The target was a short-chain dehydrogenase from Bacillota.

Target sequence: MAKHEFGIMQNNPASEERFDSYEPQKYNCISIDDDFIEPIMTELQSMDCYWHTLQRAEKGLAYCGITLIPPESMELFISILLLQNKEEYFQLICMANQARENKKYLIHFGI

Starting nanobody (VHH), numbered sequentially: EVQLVESGGGLVQPGGSLRLSCAASGFTFSNYLMSWVRQAPGKGLEWVATIYSDSDSTDYVDSVKGRFTISRDNAKKSLYLQMNSLRAEDTAVYYCAKYGSDSNNNYFYYRGQGTLVTVSS

This is the structural model for those sequences.
Amino acid sequence: MAKHEFGIMQNNPASEERFDSYEPQKYNCISIDDDFIEPIMTELQSMDCYWHTLQRAEKGLAYCGITLIPPESMELFISILLLQNKEEYFQLICMANQARENKKYLIHFGI
Amino acid sequence: EVQLVESGGGLVQPGGSLRLSCAASGFTFSNYLMSWVRQAPGKGLEWVATIYSDSDSTDYVDSVKGRFTISRDNAKKSLYLQMNSLRAEDTAVYYCAKYGSDSNNNYFYYRGQGTLVTVSS
């Protein structure tokens, strides 16, 4: 089953830094099945993100790539997840709120 | 031990008002976002509102915007939901909810036993 990985970045990305390697262990990621991400991809396009580098501003997640979610987008991310009313999102909600409180980016690895 | 105790539910006519309270203990209340969720008879849980710990930032499900107000009193370790202009579809058991984590990335969801709100003629 295809899975997405999300982790808190301990050091925020530098403006020239590029993220191209699939390395969820480096960020102690949690996994969530694509069955819970694919259906909300449209809603997630309301939030500002970056794909692979801070030099590529995009909306929502890179479904098959790497997304950097800035702390400024974390409240909207949490709201979208809460609205789904499913226990499968609770771990990600907690992680996102921890990132928000500590002003950290999340890194997302797509399928 | 985390404890969350909801109160203030009851029977109310459509258009009426209720104020729900949640007494919290067993954790540093001021450090955590808090939510109200509800469960209508025969339905799943529905998120209603959230208030964040470090600001007056709040968010609501669209169906309650303009009618419900979430608030907190960190000194009293209490969470509130002011519900105005109540409708039959607001009938549910209302729960106060806390999300948290420990230093090992173990994430937790806690809620109380709930308080019943019935909106009926």

Nothing was measured in a lab: every structure and every effect here came from computational prediction.

The first design made two replacements in the binder's CDR3, glycine 100 to valine and tyrosine 107 to phenylalanine. Gly100 had grazed target Cys94, while Tyr107 had rested against target Gln91, Cys94 and Met95. The pair was predicted to diminish binding greatly. No reliable pose emerged, and neither replacement could be blamed individually.

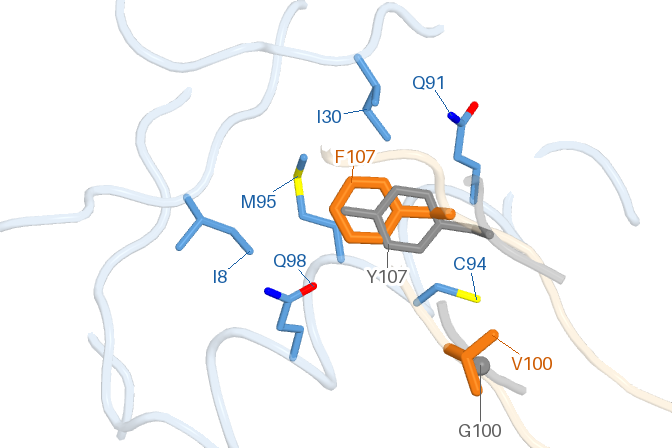
Tyrosine 107 to phenylalanine and glycine 100 to valine near target Gln91, Cys94 and Met95, with old side chains gray, new ones orange and target residues blue. Each close-up shows one of several predicted models, with close polar atoms joined by dashes; a bond that most other predictions lack is treated as absent in the text.

Again from the starting sequence, tyrosine 52 to histidine altered a CDR2 residue that lay against target Glu75 and Arg100. Predicted binding diminished, and the complex could not be placed with confidence. The smaller, more polar ring may have covered the aliphatic parts of those side chains less well.

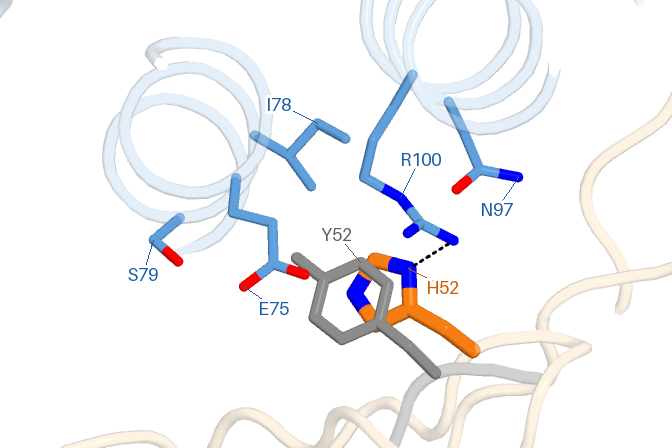
Tyrosine 52 to histidine beside target Glu75, Ile78 and Arg100.

Next came leucine 33 to serine in CDR1 and aspartate 59 to alanine in CDR2. Leu33 had contacted target Asn97, and Asp59 had hydrogen bonded to target Ser79. Binding was expected to diminish sharply, with no dependable pose. Lost packing, a lost hydrogen bond or both could have been responsible.

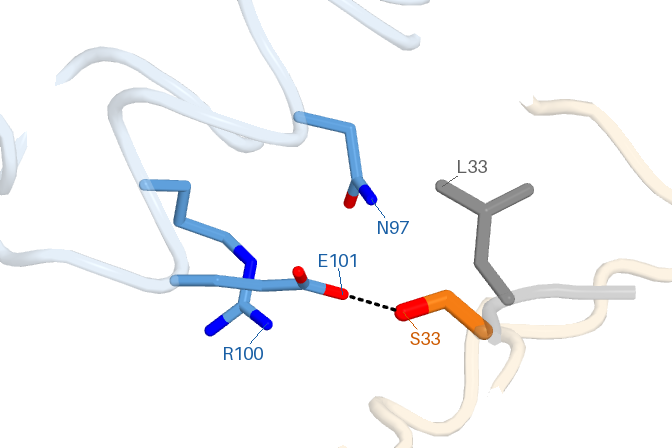
Leucine 33 to serine near target Asn97, Arg100 and Glu101.

Another design combined asparagine 31 to lysine, serine 53 to tyrosine, glycine 100 to leucine and tyrosine 109 to tryptophan. Asn31 had brushed target Glu101, Ser53 had hydrogen bonded to it, Gly100 had grazed target Cys94, and Tyr109 had leaned on target Phe90. Together they diminished modelled binding. The pose was uncertain, but all four added bulk, so crowding was plausible.

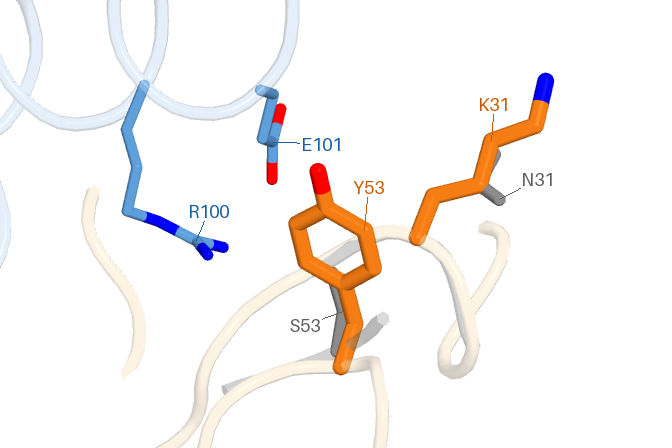
Serine 53 to tyrosine and asparagine 31 to lysine, overlaid on the parent pose near target Arg100 and Glu101.

Tyrosine 52 to phenylalanine was then tried with serine 57 to tyrosine, tyrosine 99 to isoleucine and tyrosine 107 to leucine. Tyr52 and, faintly, Ser57 had touched target Glu75. Tyr99 had sat against target Leu82, Phe90, Ile93 and Cys94, with Tyr107 nearby at target Met95. Computed binding was greatly diminished, and no trustworthy pose resulted. Removing two aromatic rings from this largely nonpolar surface may have contributed.

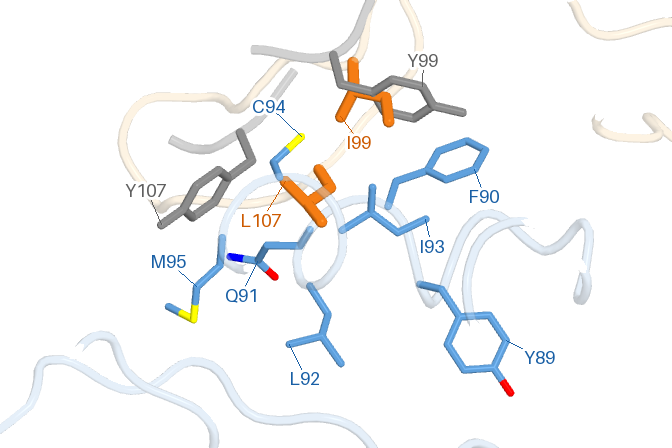
Tyrosine 107 to leucine and tyrosine 99 to isoleucine, overlaid on the parent pose near target Phe90, Cys94 and Met95.

Phenylalanine 29 to serine, at a CDR1 position without consistent target contact, was paired with tyrosine 107 to phenylalanine, facing target Gln91, Cys94 and Met95. This was predicted to boost binding greatly, and it became the parent sequence for subsequent designs. Phe107 kept the same partners, while binder Asn31 gained packing and a hydrogen bond with target Glu101, and binder Tyr32 gained a backbone hydrogen bond with target Asn97. Ser29 may have let CDR1 settle differently, although it was not tested alone.

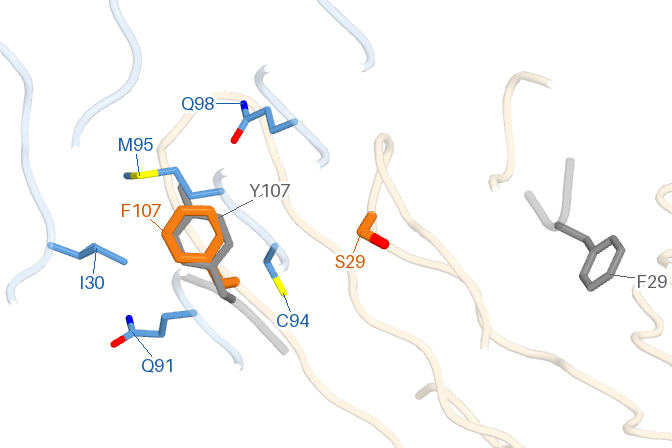
Tyrosine 107 to phenylalanine and phenylalanine 29 to serine, shown with target Gln91, Cys94 and Met95.

Leucine 33 to asparagine and threonine 50 to tryptophan followed. Leu33 had contacted target Ile78 and Asn97, and Thr50 had met target Leu82. The prediction was for much diminished binding. The nanobody adopted a different pose, with Asn33 skimming target Trp51 and Trp50 lying against target His52 and Gly65 while hydrogen bonding to the target's Cys64 backbone. Added polarity or bulk may have spoiled the original fit.

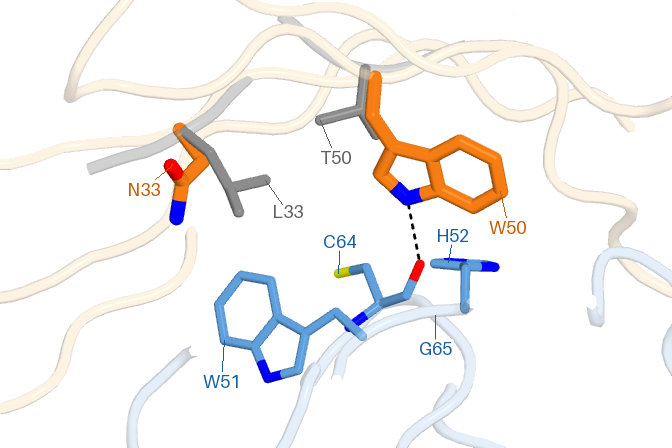
Threonine 50 to tryptophan and leucine 33 to asparagine near target Trp51, His52, Cys64 and Gly65, with the parent overlaid on the new pose.

The next design carried tyrosine 32 to phenylalanine, tyrosine 52 to tryptophan, aspartate 54 to glycine and tyrosine 99 to leucine. Tyr32 had bonded to target Asn97, Tyr52 had covered target Glu75, Ile78, Asn97 and Arg100, Asp54 had formed a salt bridge with that arginine, and Tyr99 had occupied the patch around target Phe90. Predicted binding diminished steeply. The salt bridge and several hydrogen bonds disappeared, Trp52 shifted to target Ile78 and Leu82, and Leu99 reached only target Phe90 and Cys94. Both polar and nonpolar losses probably mattered.

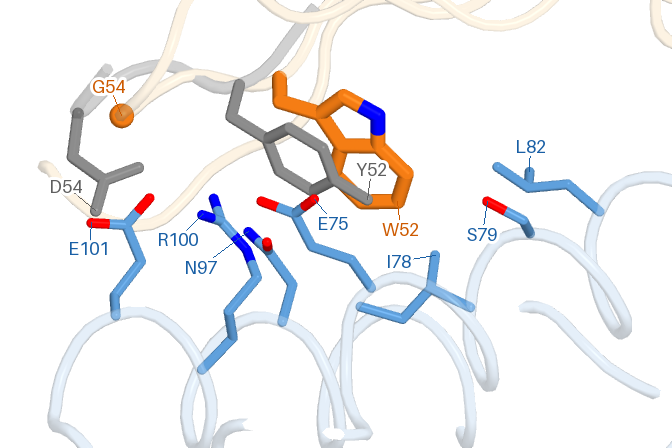
Tyrosine 52 to tryptophan and aspartate 54 to glycine near target Ile78, Leu82, Arg100 and Glu101.

Tyrosine 99 to phenylalanine, made alone, removed the hydroxyl from the ring contacting target Leu82, Phe90, Ile93 and Cys94. It boosted predicted binding and was carried forward. Phe99 retained those neighbours, and binder Tyr32 and Ser53 gained hydrogen bonds to target Glu101, though binder Thr50 left target Leu82. This hydrophobic patch probably preferred a ring with no polar group to bury.

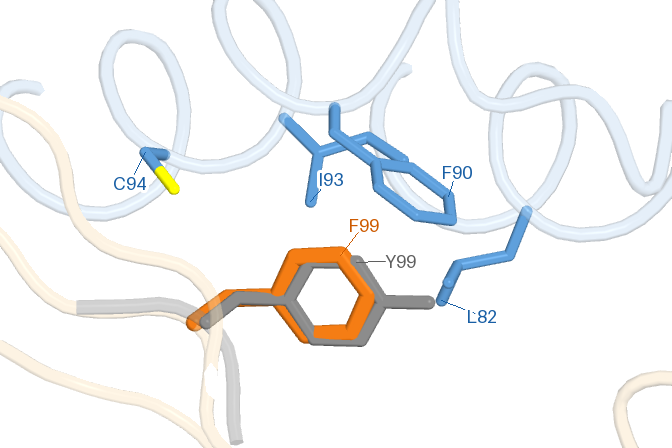
Tyrosine 99 to phenylalanine among target Leu82, Phe90, Ile93 and Cys94.

Serine 101 to threonine and asparagine 105 to serine changed the middle of CDR3. Ser101 had rested on target Gln98, and Asn105 had lightly touched target Ile8, Asn28 and Gln98. Binding was predicted to diminish. Thr101 made only glancing contacts, Ser105 made no steady ones, and binder Asp102 lost its backbone hydrogen bond to target Gln98, suggesting a less snug loop.

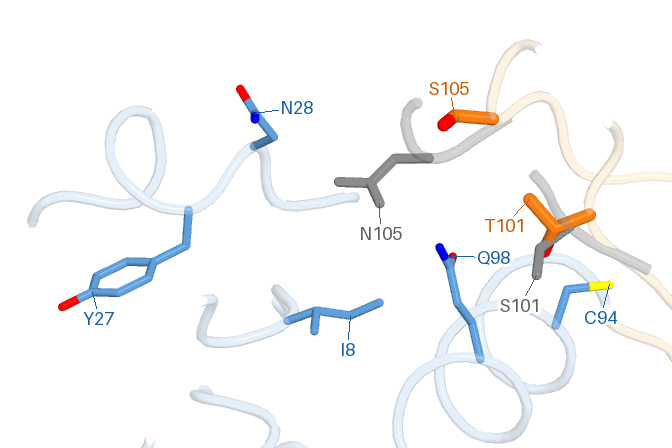
Serine 101 to threonine and asparagine 105 to serine near target Ile8, Asn28 and Gln98.

Asparagine 31 to phenylalanine came with tyrosine 52 to tryptophan, glycine 100 to aspartate and asparagine 105 to proline. Asn31 had engaged target Gln98 and Glu101, Tyr52 had covered target Glu75, Ile78 and Arg100, and the others had made marginal contacts. The combination diminished expected binding. Trp52 kept the tyrosine's partners, but Phe31 disengaged and binder Tyr32 lost its backbone hydrogen bonds. New framework contacts apparently could not compensate for a loosened CDR1.

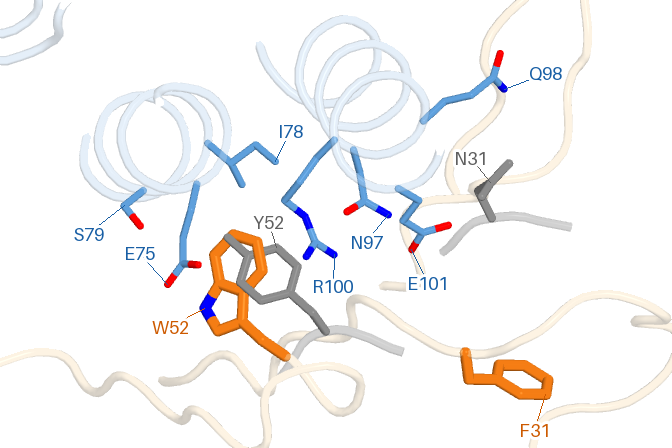
Tyrosine 52 to tryptophan and asparagine 31 to phenylalanine near target Glu75, Arg100 and Glu101.

Tyrosine 52 to glycine removed the ring lying on target Glu75, Ile78 and Arg100, while phenylalanine 107 to tyrosine restored a hydroxyl near target Cys94 and Met95. Modelled binding diminished. Tyr107 added target Gln91, but Gly52 hardly reached the target, and binder Asn31 lost its hold on target Gln98 and Glu101. The missing ring seemed the likelier cause.

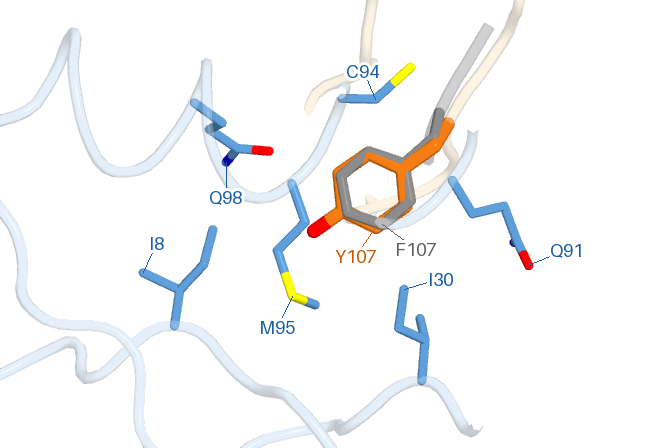
Phenylalanine 107 to tyrosine beside target Gln91, Cys94 and Met95.

Tyrosine 52 to tryptophan was also combined with serine 57 to arginine. Both old residues had contacted target Glu75, the serine through a hydrogen bond. This design was predicted to diminish binding. Arg57 formed a salt bridge with that glutamate and Trp52 retained its neighbours, yet binder Asn31 again lost its contacts. Larger CDR2 side chains may have displaced CDR1, offsetting an attractive charge pair.

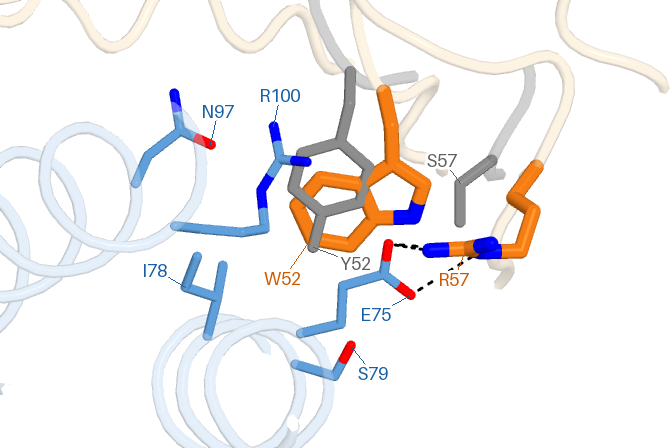
Tyrosine 52 to tryptophan and serine 57 to arginine near target Glu75, Ile78 and Arg100.

Serine 57 to histidine and phenylalanine 107 to methionine replaced a hydrogen bond partner of target Glu75 and the ring on target Cys94 and Met95. Computed binding diminished substantially. Both new residues kept those contacts, but binder Asn31 and Asp102 lost hydrogen bonds to target Glu101 and Gln98, respectively. A flexible methionine may have braced the interface less well, or histidine may have been too bulky.

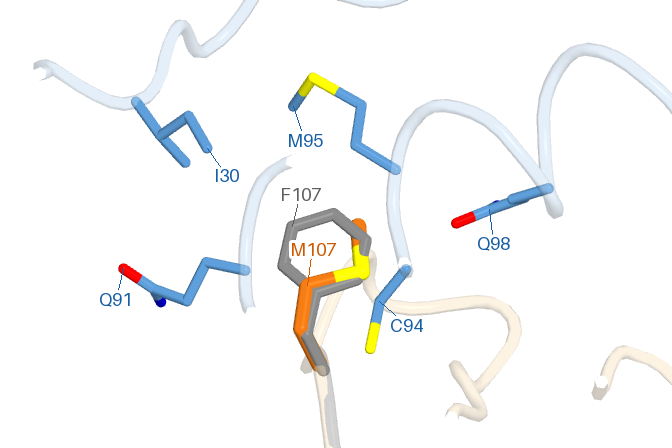
Phenylalanine 107 to methionine beside target Cys94, Met95 and Gln98.

Asparagine 104 to serine changed a single CDR3 residue with no persistent target contact. It was predicted to diminish binding greatly. Ser104 also stayed clear of the target, while binder Tyr32 and Ser53 lost hydrogen bonds to target Glu101 and binder Ser101 left target Gln98. The position's own contacts did not explain the result.

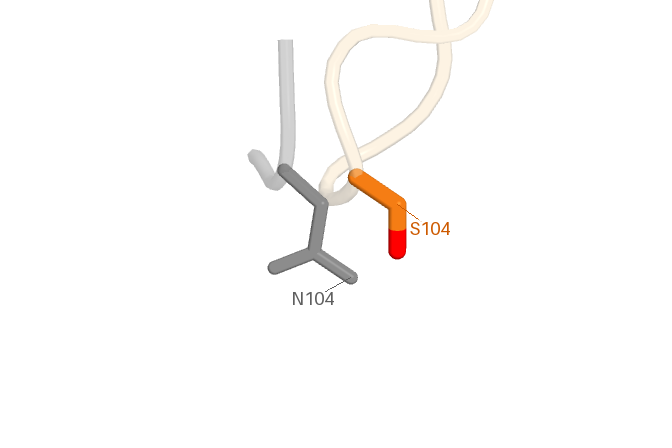
Asparagine 104 to serine, with no target residue close enough to draw.

Methionine 34 to glutamate, glycine 100 to valine, asparagine 104 to serine and phenylalanine 108 to aspartate were then made together. Gly100 and Phe108 had only grazed target Cys94, and the other two had lacked steady contacts. Predicted binding received a boost, and all four entered the parent sequence. The new residues made no additional contacts, and binder Leu33 lost target Ile78, so contacts offered no explanation. Since Ser104 and Val100 had both appeared in poorer designs, their effects probably depended on the surrounding sequence, perhaps through loop shape.

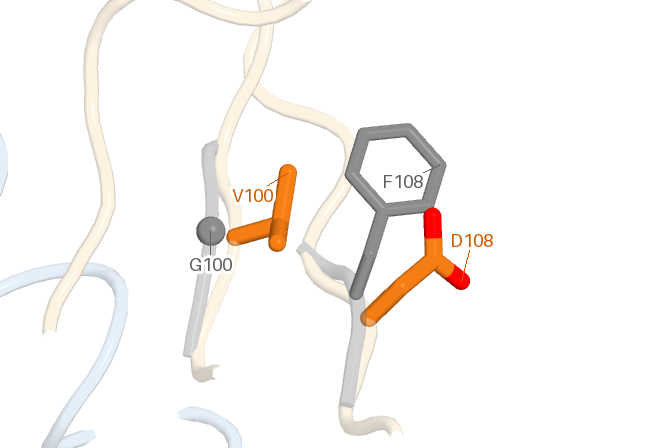
Glycine 100 to valine and phenylalanine 108 to aspartate, with no target residue close enough to draw.

On this parent, phenylalanine 107 to tyrosine was tested alone, at the contact with target Cys94 and Met95. Predicted binding was essentially unchanged, and phenylalanine stayed. Tyr107 added contact with target Gln91 and a hydrogen bond to target Gln98, which may merely have repaid the cost of taking its hydroxyl out of water.

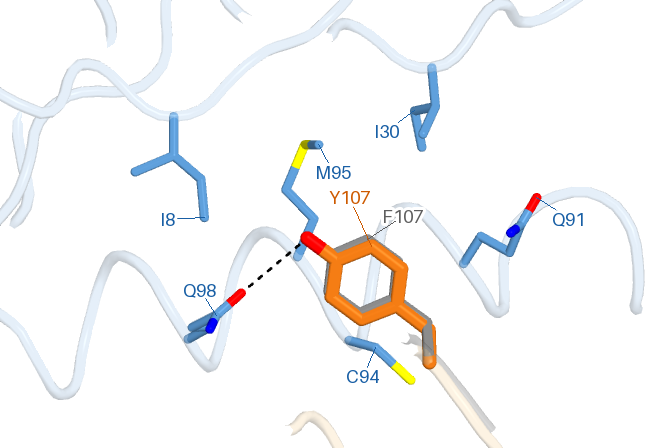
Phenylalanine 107 to tyrosine near target Gln91, Cys94, Met95 and Gln98.

Valine 100 to glycine, at a slight contact with target Cys94, was then paired with the same phenylalanine 107 to tyrosine. Binding was expected to diminish. Gly100 still grazed the cysteine and Tyr107 still packed, but binder Asn31 lost target Glu101 and binder Tyr32 lost its bond to target Asn97. Because tyrosine alone had been neutral, this pointed to valine, which may have stiffened CDR3 usefully in this particular background.

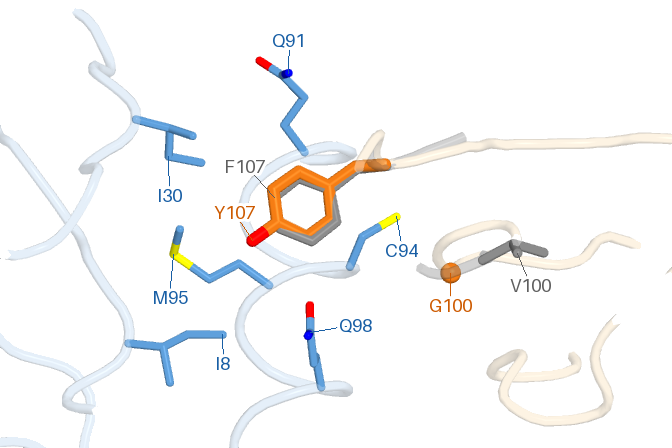
Phenylalanine 107 to tyrosine and valine 100 to glycine near target Cys94, Met95 and Gln98.

A further design made tyrosine 52 to glutamine, serine 55 to lysine, phenylalanine 99 to leucine and aspartate 102 to threonine. The two rings had covered the patches around target Ile78 and Phe90, Ser55 had brushed target Glu75, and Asp102 had held no steady contact. Modelled binding was severely diminished, leaving no credible pose. Losing both aromatic contacts was a plausible cause.

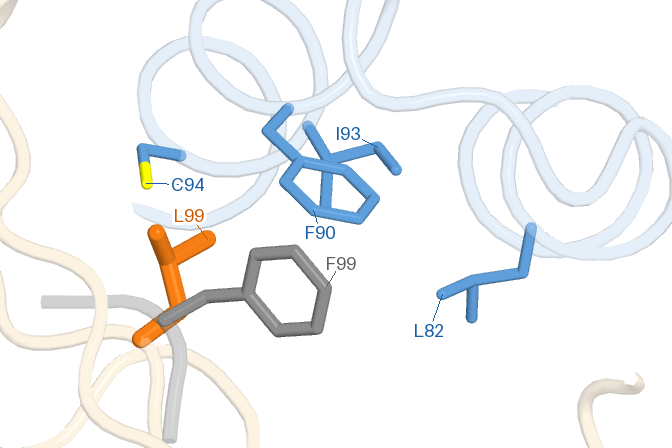
Phenylalanine 99 to leucine, overlaid on the parent pose among target Leu82, Phe90, Ile93 and Cys94.

The best design overall carried Ser29, Glu34, Phe99, Val100, Ser104, Phe107 and Asp108. Together these were predicted to boost binding greatly over the start, with a confidently modelled interface.

Final sequence: EVQLVESGGGLVQPGGSLRLSCAASGFTSSNYLESWVRQAPGKGLEWVATIYSDSDSTDYVDSVKGRFTISRDNAKKSLYLQMNSLRAEDTAVYYCAKFVSDSSNNFDYYRGQGTLVTVSS

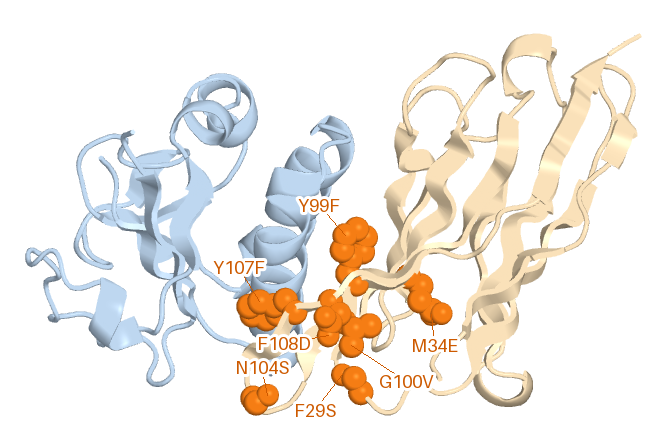
The whole final complex, with the target pale blue, the binder pale orange and side chains that differ from the start as orange spheres.

For this target, the predictions favored aromatic packing supported by polar contacts. Binder position 99 did best as phenylalanine against target Leu82, Phe90, Ile93 and Cys94, while position 107 accepted phenylalanine or tyrosine over target Cys94 and Met95. Position 52 favored tyrosine across target Glu75, Ile78 and Arg100, and every design replacing it fared worse. Binder Leu33, Trp47 and Tyr109 also packed against the target, though none was varied alone.

On the polar side, the favored binder kept Asn31, Ser53 and the Tyr32 backbone bonded to target Glu101, with Tyr32 also reaching target Asn97. Its short Asp54, Ser57 and Asp59 side chains paired with target Arg100, Glu75 and Ser79, respectively. The predictions disfavored designs with aliphatic residues at binder positions 99 or 107, polar ones at 33, or extra bulk at 31, 50, 53 or 57, although that evidence came from combined replacements. Binder positions with little contact, such as 100 and 104, still mattered in ways that depended on the rest of the sequence, and designs that loosened the hydrogen bonds to target Glu101 repeatedly had weaker predicted binding.